Target, an OmdA domain-containing protein from Actinomycetes: MLSGVEVLVADRAGWRGWLAQHHATEPAAWVILTKKGGTVTALSYEDAVLEALCFGWIDGQGRGRDAETTFIRFTPRGPKSKWSMSNVRRVALLEDEGLMTDAGRAVIEAAQADGRWDAAIAAD

Starting nanobody (VHH): QVQLVESGGGLVQAGDSLRLSCAASGRTSSINQMAWFRQAPGKEREFVAAITRIGGSTYYADSVRGRFTISKDNAKNTVNLRMNSLKSEDTAIYYCAASKIVIVGPLIKDRFYDYWGQGTQVTVSS

In silico complex, binder last:
């Protein structure tokens, strides 16, 4: 069973607030998202991924929760975590909007230094 | 299985203070947030205050912010609600609740809580 606190936030701002407070100390979070047609939270999967990138976190395994909701697990990126061109594009958008944090930049800089960033661009 | 038992309710005068306690027993390691809710006659049960197990983050309903303080003792698996400057509109049955998930901000609703106590009556006379 994969670890992680189960978290329900109202919206994107709530998820960003949780990450700002906990990204450096928590090993994982199982974020509760609404299935199609549900209204439990306004946090979308895309917005959850965007805010995770801001703090050097990445989405992972999904898990069913109930009829209206599902979990997506978010963790800090590891030193061997691969980058995708879609996440490279998301980082560009986040920098343009002024949302990226120093924690996210540190993880990006590590990927640039060891070739993982360029590998993501080349694979596109 | 988690059991929650409230204590500390009673009859007080407006302006008085009162302290509620909630003791948790059973499989308490699964609890990640505890909260107080209240229900006045003829009204829906409403959120009062919550506290997370890790980090001790607190959340308050607007009607009680600045007057009520939630605190915890993890060693005793208890949560306390100190209620100052009580008003007649604070009269209600107060319920302790516990959740396996962390609920952040304005989505704090009773349907997200897995375990409930029997309630303790607080009556504030004018």
């Amino acid at each position: 069973m994969l670890s992680g606190v189960e978290v329900l936030v109202a919206d994107r701002a709530g998820w960003r607030g949780w990450l700002a407070q906990h990204h450096a100390t928590e090993p994982a979070a199982w974020v509760i998202l609404t299935k199609k047609g549900g209204t439990v939270t306004a946090l979308s999967y895309e917005d959850a991924v965007l805010e995770a990138l801001c703090f050097g976190w990445i989405d992972g395994q999904g898990r069913g929760r109930d009829a209206e909701t599902t979990f997506i697990r978010f963790t800090p990126r590891g030193p061997k975590s691969k980058w995708s061109m879609s996440n490279v594009r998301r980082v560009a958008l986040l920098e343009d909007e002024g949302l990226m944090t120093d924690a996210g930049r540190a993880v990006i800089e590590a990927a640039q230094a060891d070739g993982r960033w360029d590998a993501a661009i080349a694979a596109d | 299985q988690v059991q929650l038992v409230e204590s500390g309710g009673g009859l007080v005068q407006a302006g008085d203070s009162l302290r509620l306690s909630c003791a948790a027993s059973g499989r308490t390691s699964s609890i990640n947030q505890m909260a107080w809710f209240r229900q006045a006659p003829g009204k829906e049960r409403e959120f009062v205050a919550a506290i997370t197990r890790i980090g001790g983050s607190t959340y308050y309903a607007d009607s009680v912010r600045g007057r009520f303080t939630i605190s915890k003792d993890n060693a005793k698996n208890t949560v306390n609600l100190r209620m100052n400057s009580l008003k007649s509109e604070d009269t209600a049955i107060y319920y302790c609740a516990a959740s396996k998930i962390v609920i952040v901000g304005p989505l704090i609703k009773d349907r997200f809580y897995d375990y409930w106590g029997q309630g303790t009556q607080v009556t504030v006379s004018s």

The site centered on the target's Val5–Val7 strand and the Leu8–Ala10 loop after it, beside a helix carrying Trp18 and Gln21. In the binder's CDR3, Val102 made backbone hydrogen bonds with target Glu6 and Leu8, as Val104 did with Leu8. Binder Ile101, Ile103, Leu107 and Phe112 gathered around that same leucine, while Arg111 formed a salt bridge with target Glu68.

All structures and outcomes here are computed predictions, not measurements. Numbering is sequential along each chain rather than by an antibody scheme, and "the parent" means the best design so far.

## Step 1: V102E

V102E was disfavored by the calculation. Binder Val102 had rested against target Val5, and the glutamate variant could not be placed reliably. A charge may have been costly beside that nonpolar contact in this background. The starting design remained the parent.

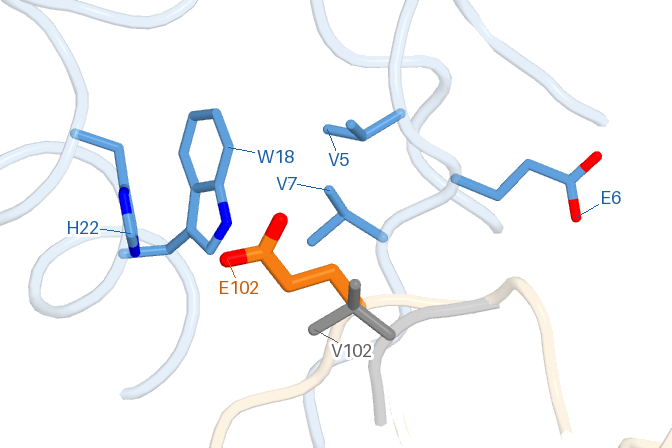
V102E near target Val5, Glu6 and Val7, with the old side chain gray, the new one orange and the target's residues blue. These views use one predicted model apiece and draw its polar contacts as dashes; the text counts only contacts that most of the models share.

## Step 2: V104R

V104R reduced predicted binding and was dropped. The binder's valine had touched target Val9, whereas arginine gave no dependable pose. A long, charged side chain probably suited this hydrophobic spot poorly.

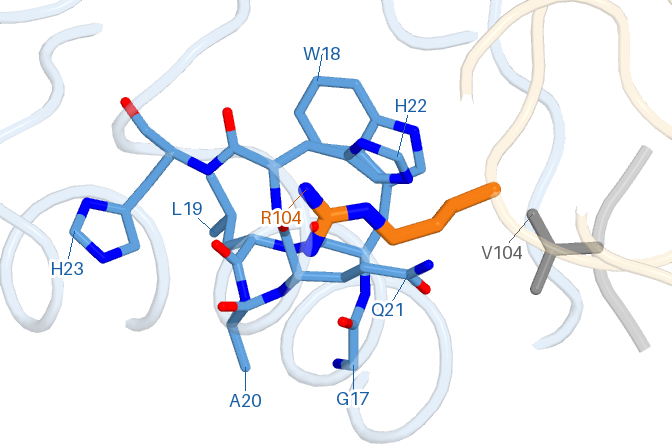
V104R laid onto the parent's pose, near target Trp18, Gln21 and His22.

## Step 3: I108W

I108W outperformed the parent in silico and was carried forward. Neither isoleucine nor tryptophan at this CDR3 position made steady contact with the target, so the contacts do not explain the gain.

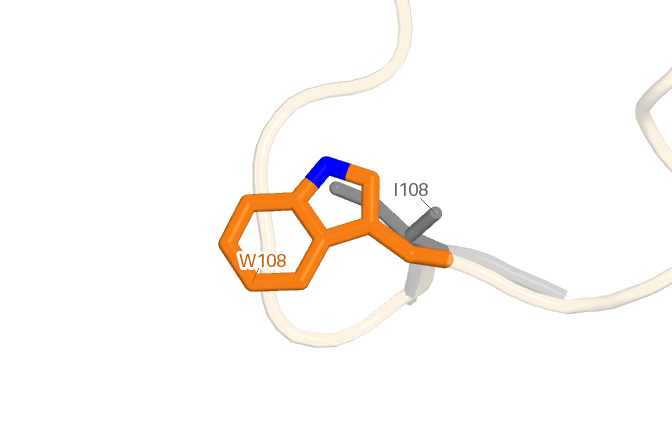
I108W, with no target residue close enough to be drawn.

## Step 4: V102E+V104Y

V102E+V104Y was predicted to bind more tightly and became the parent. Binder Tyr104 kept valine's backbone bond to target Leu8 and its contact with Val9, and also reached Val7 and Trp18. Binder Glu102 preserved the backbone pairing with Glu6 and Leu8 and lay against Val5, while binder Leu107 picked up target Val9.

An aromatic ring spanning strand and helix is a plausible source of the gain, especially as V102E alone had been disfavored. However, the mutations arrived together, on a parent now carrying Trp108, so neither can take sole credit.

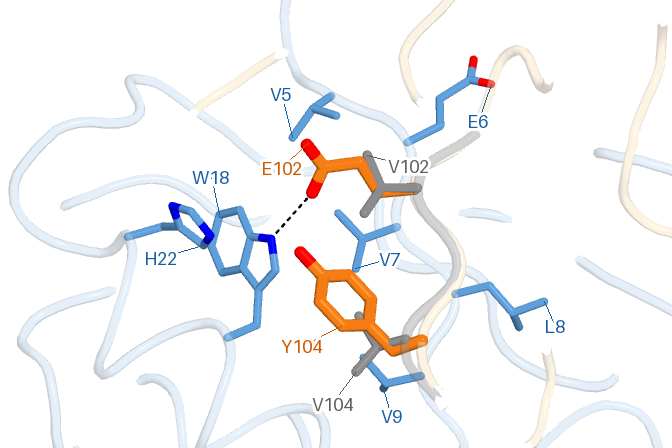
V102E+V104Y with target Val5 through Val9, Trp18 and His22.

## Step 5: Y104D

Y104D was predicted to impair binding severely and was discarded. It removed the binder ring that had lain against target Val7, Val9 and Trp18, and no convincing complex emerged. Aspartate is short and costly to desolvate, which probably made it a poor partner for that nonpolar patch.

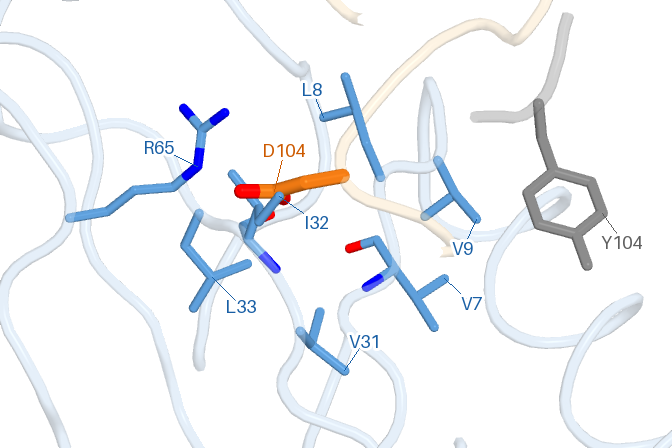
Y104D laid onto the parent's pose, with target Val7, Leu8, Val9 and Ile32.

## Step 6: Y104M+L107I

Y104M+L107I underperformed badly in silico, so the parent stayed. Binder Tyr104 had covered the patch around target Trp18, and Leu107 had lain along target Leu8, Val9 and Ala10. The variant had no reliable pose although both replacements were hydrophobic. That suggested shape mattered, though this step could not say at which position.

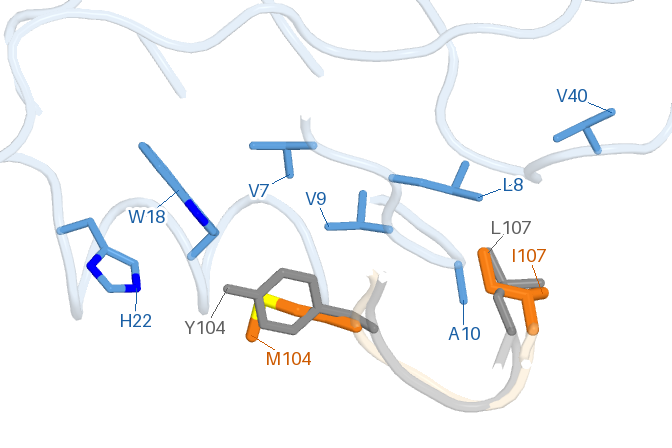
Y104M+L107I with target Val7 through Ala10, Trp18 and Val40.

## Step 7: S57N+Y104D

S57N+Y104D was strongly disfavored by the calculation and was not kept. Ser57, in the binder's CDR2, had only grazed target Gln21 in the parent, whereas Tyr104 had been well seated. The variant could not be positioned with confidence. Y104D alone had done the same, so little could be learned about Asn57.

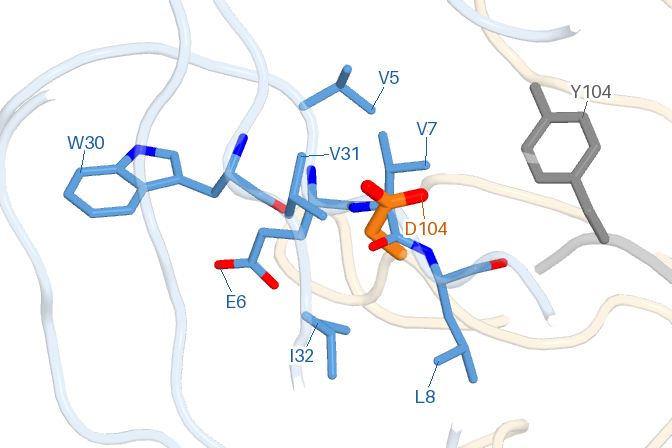
Y104D from the double mutant, laid onto the parent's pose near target Val5 through Leu8 and Ile32.

## Step 8: Y59E

Y59E left predicted binding essentially unchanged, and the parent was retained. Tyr59 in the binder's CDR2 had just brushed target Gln21, and glutamate made no lasting contact. Losing so marginal a contact apparently cost little.

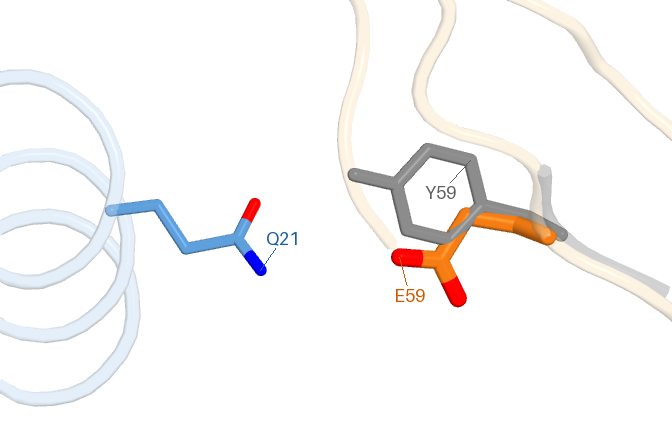
Y59E beside target Gln21.

## Step 9: Y59I

Y59I was predicted to bind more weakly and was set aside. Like glutamate, isoleucine lost the binder's faint contact with target Gln21, so the contacts do not explain why the two fared differently.

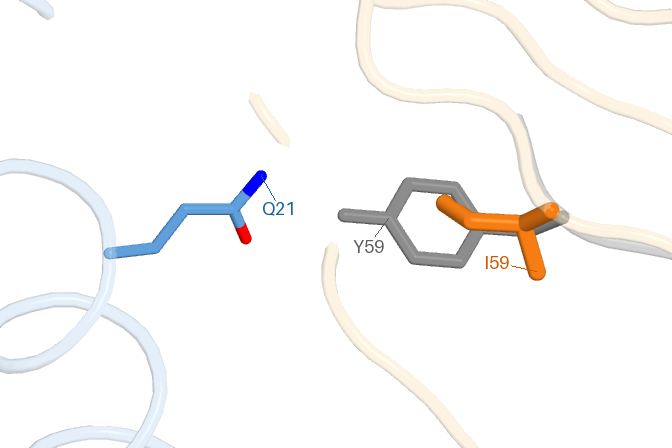
Y59I beside target Gln21.

## Step 10: N32S

N32S improved predicted binding and joined the parent. Asn32, in the binder's CDR1, had made no consistent target contact, while serine lightly touched target Val5. The smaller side chain may have fitted better at the rim, but such a light contact is thin evidence for a mechanism.

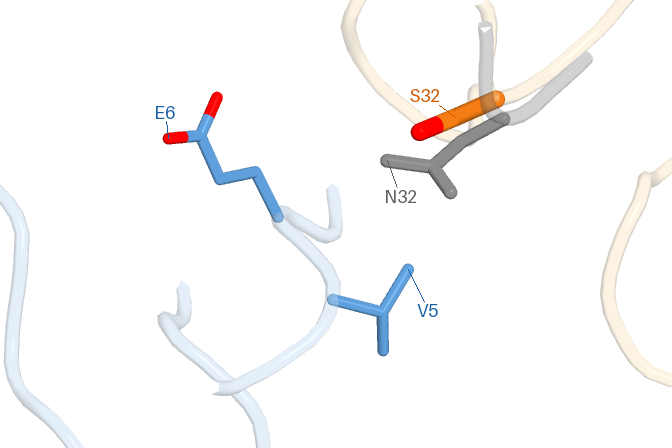
N32S near target Val5 and Glu6.

## Step 11: I54R

I54R underperformed in silico and was not adopted. Ile54, in the binder's CDR2, had leaned on target Val5 and Glu26. Arginine kept the Val5 contact and formed a salt bridge with Glu26. That looks attractive, but an ion pair must repay the cost of desolvating two charges and ordering a flexible side chain, and this one may not have.

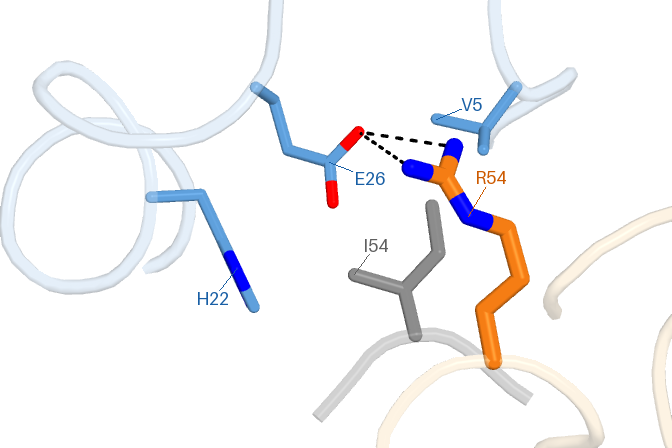
I54R with target Val5, His22 and Glu26.

## Step 12: L107S

L107S sharply reduced predicted binding, leaving the parent in place. Binder Leu107 had sat against target Leu8 and Ala10, and with serine no trustworthy pose was found. A small polar side chain probably could not cover this nonpolar stretch of loop.

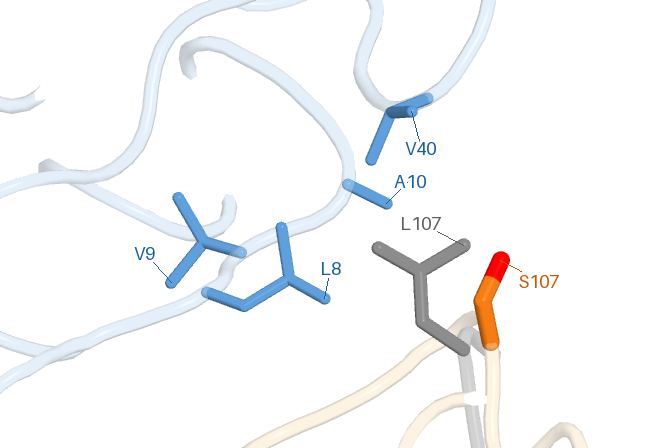
L107S laid onto the parent's pose, with target Leu8, Val9, Ala10 and Val40.

## Step 13: G105Y

The calculation heavily disfavored G105Y, and glycine was kept. Binder Gly105 had made only glancing contact with target Ala10, yet the tyrosine variant had no well-defined placement. There may have been no room for a ring, or CDR3 may have needed a backbone conformation that glycine adopts easily.

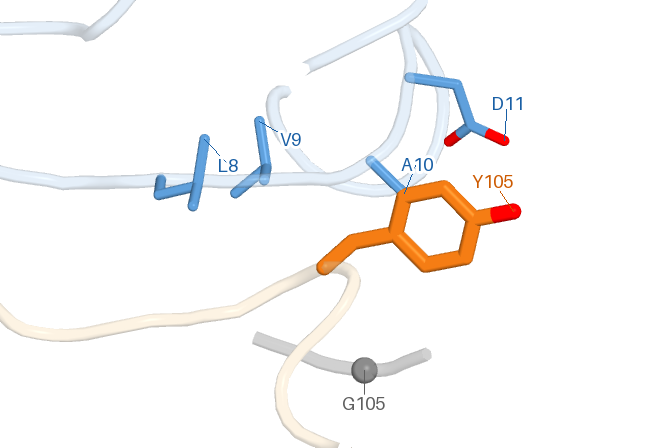
G105Y laid onto the parent's pose, with target Leu8 through Asp11.

## Step 14: I54R+Y104V

I54R+Y104V was predicted to impair binding, and neither mutation was kept. Binder Arg54 again paired with target Glu26. Val104 held the backbone bond to target Leu8 and the Val9 contact but did not reach Val7 or Trp18, and binder Glu102 lost its contact with Val5. The thinner packing may have contributed, but I54R was already unfavorable alone, so the valine's share is uncertain.

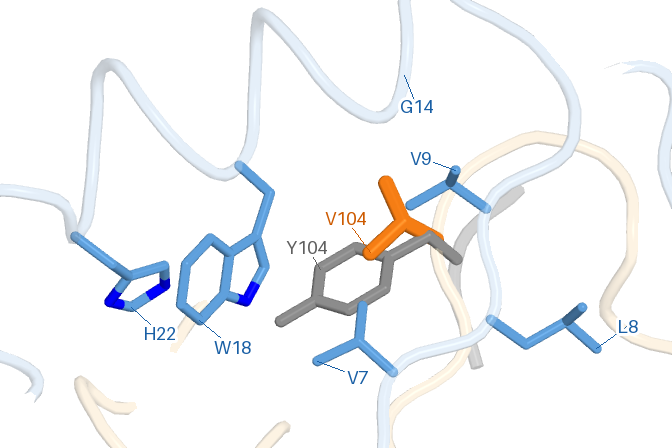
Y104V from the double mutant, with target Val7, Leu8, Val9 and Trp18.

## Step 15: L107G

L107G was predicted to bind far more weakly and was rejected. Glycine removed the binder side chain that had covered target Leu8 and Ala10, leaving no credible pose. Extra loop flexibility may have hurt, but the similar result with serine pointed to lost hydrophobic packing.

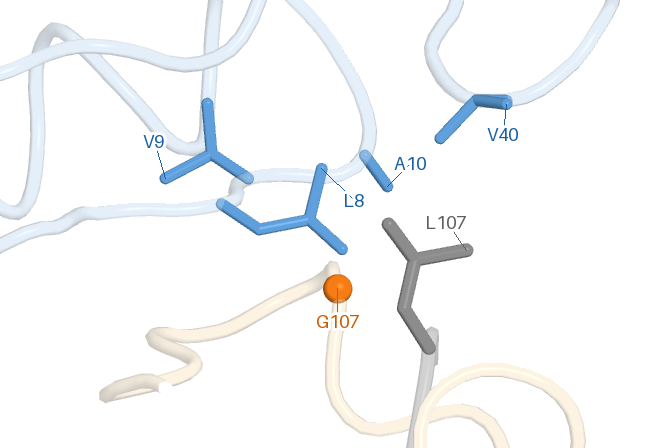
L107G with target Leu8, Val9, Ala10 and Val40.

## Step 16: Y104M

Y104M greatly reduced predicted binding, so tyrosine stayed. Binder Met104 retained the backbone bond to target Leu8 and touched Val9 and Trp18, but it lost Val7 and the pose shifted. This mutation could therefore have accounted for step 6, leaving L107I unresolved. The valine variant in step 14 suffered less without touching Trp18 at all, which suggests that shape and rigidity mattered here as well as reach.

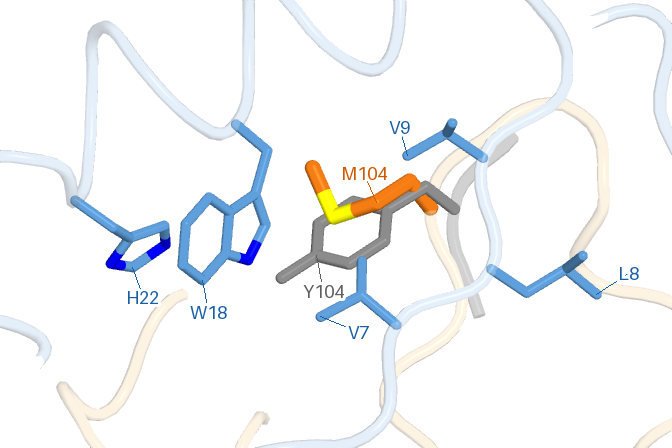
Y104M with target Val7, Leu8, Val9, Trp18 and His22.

## The resulting design and what the target wants

The best design was the parent from step 10, carrying N32S+V102E+V104Y+I108W: QVQLVESGGGLVQAGDSLRLSCAASGRTSSISQMAWFRQAPGKEREFVAAITRIGGSTYYADSVRGRFTISKDNAKNTVNLRMNSLKSEDTAIYYCAASKIEIYGPLWKDRFYDYWGQGTQVTVSS

Its predicted binding was much better than that of the starting nanobody, although confidence in the modelled interface was only moderate.

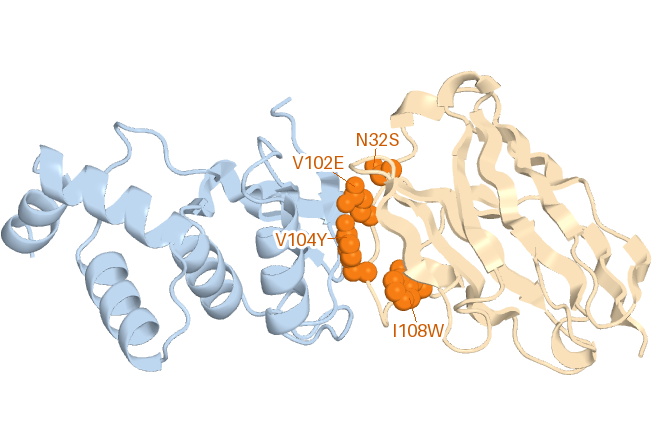
The whole final complex, with the target pale blue, the binder pale orange and the side chains that differ from the start as orange spheres.

The predictions favor a CDR3 that pairs its backbone with target Glu6 and Leu8 through positions 102 and 104, then surrounds that pairing with nonpolar contacts. The clearest preferences were tyrosine at 104, against target Val7, Val9 and Trp18, and leucine at 107, against Leu8 and Ala10. Binder Ile101 and Phe112 on target Leu8, Pro106 on Ala10 and the Arg111 salt bridge to Glu68 were present in both the first and final designs, though none was tested by mutation.

Around this core, the calculation favored a small serine at binder position 32, isoleucine over arginine at 54, and tryptophan at 108 for reasons the contacts did not reveal. Glutamate at 102 was favored only alongside Tyr104 and Trp108.

The predictions argue against charged residues or methionine at 104, a bulky ring in place of Gly105, small side chains at 107 and isoleucine at 59. They also caution against assuming that a new salt bridge at the rim will beat the hydrophobic residue it replaces.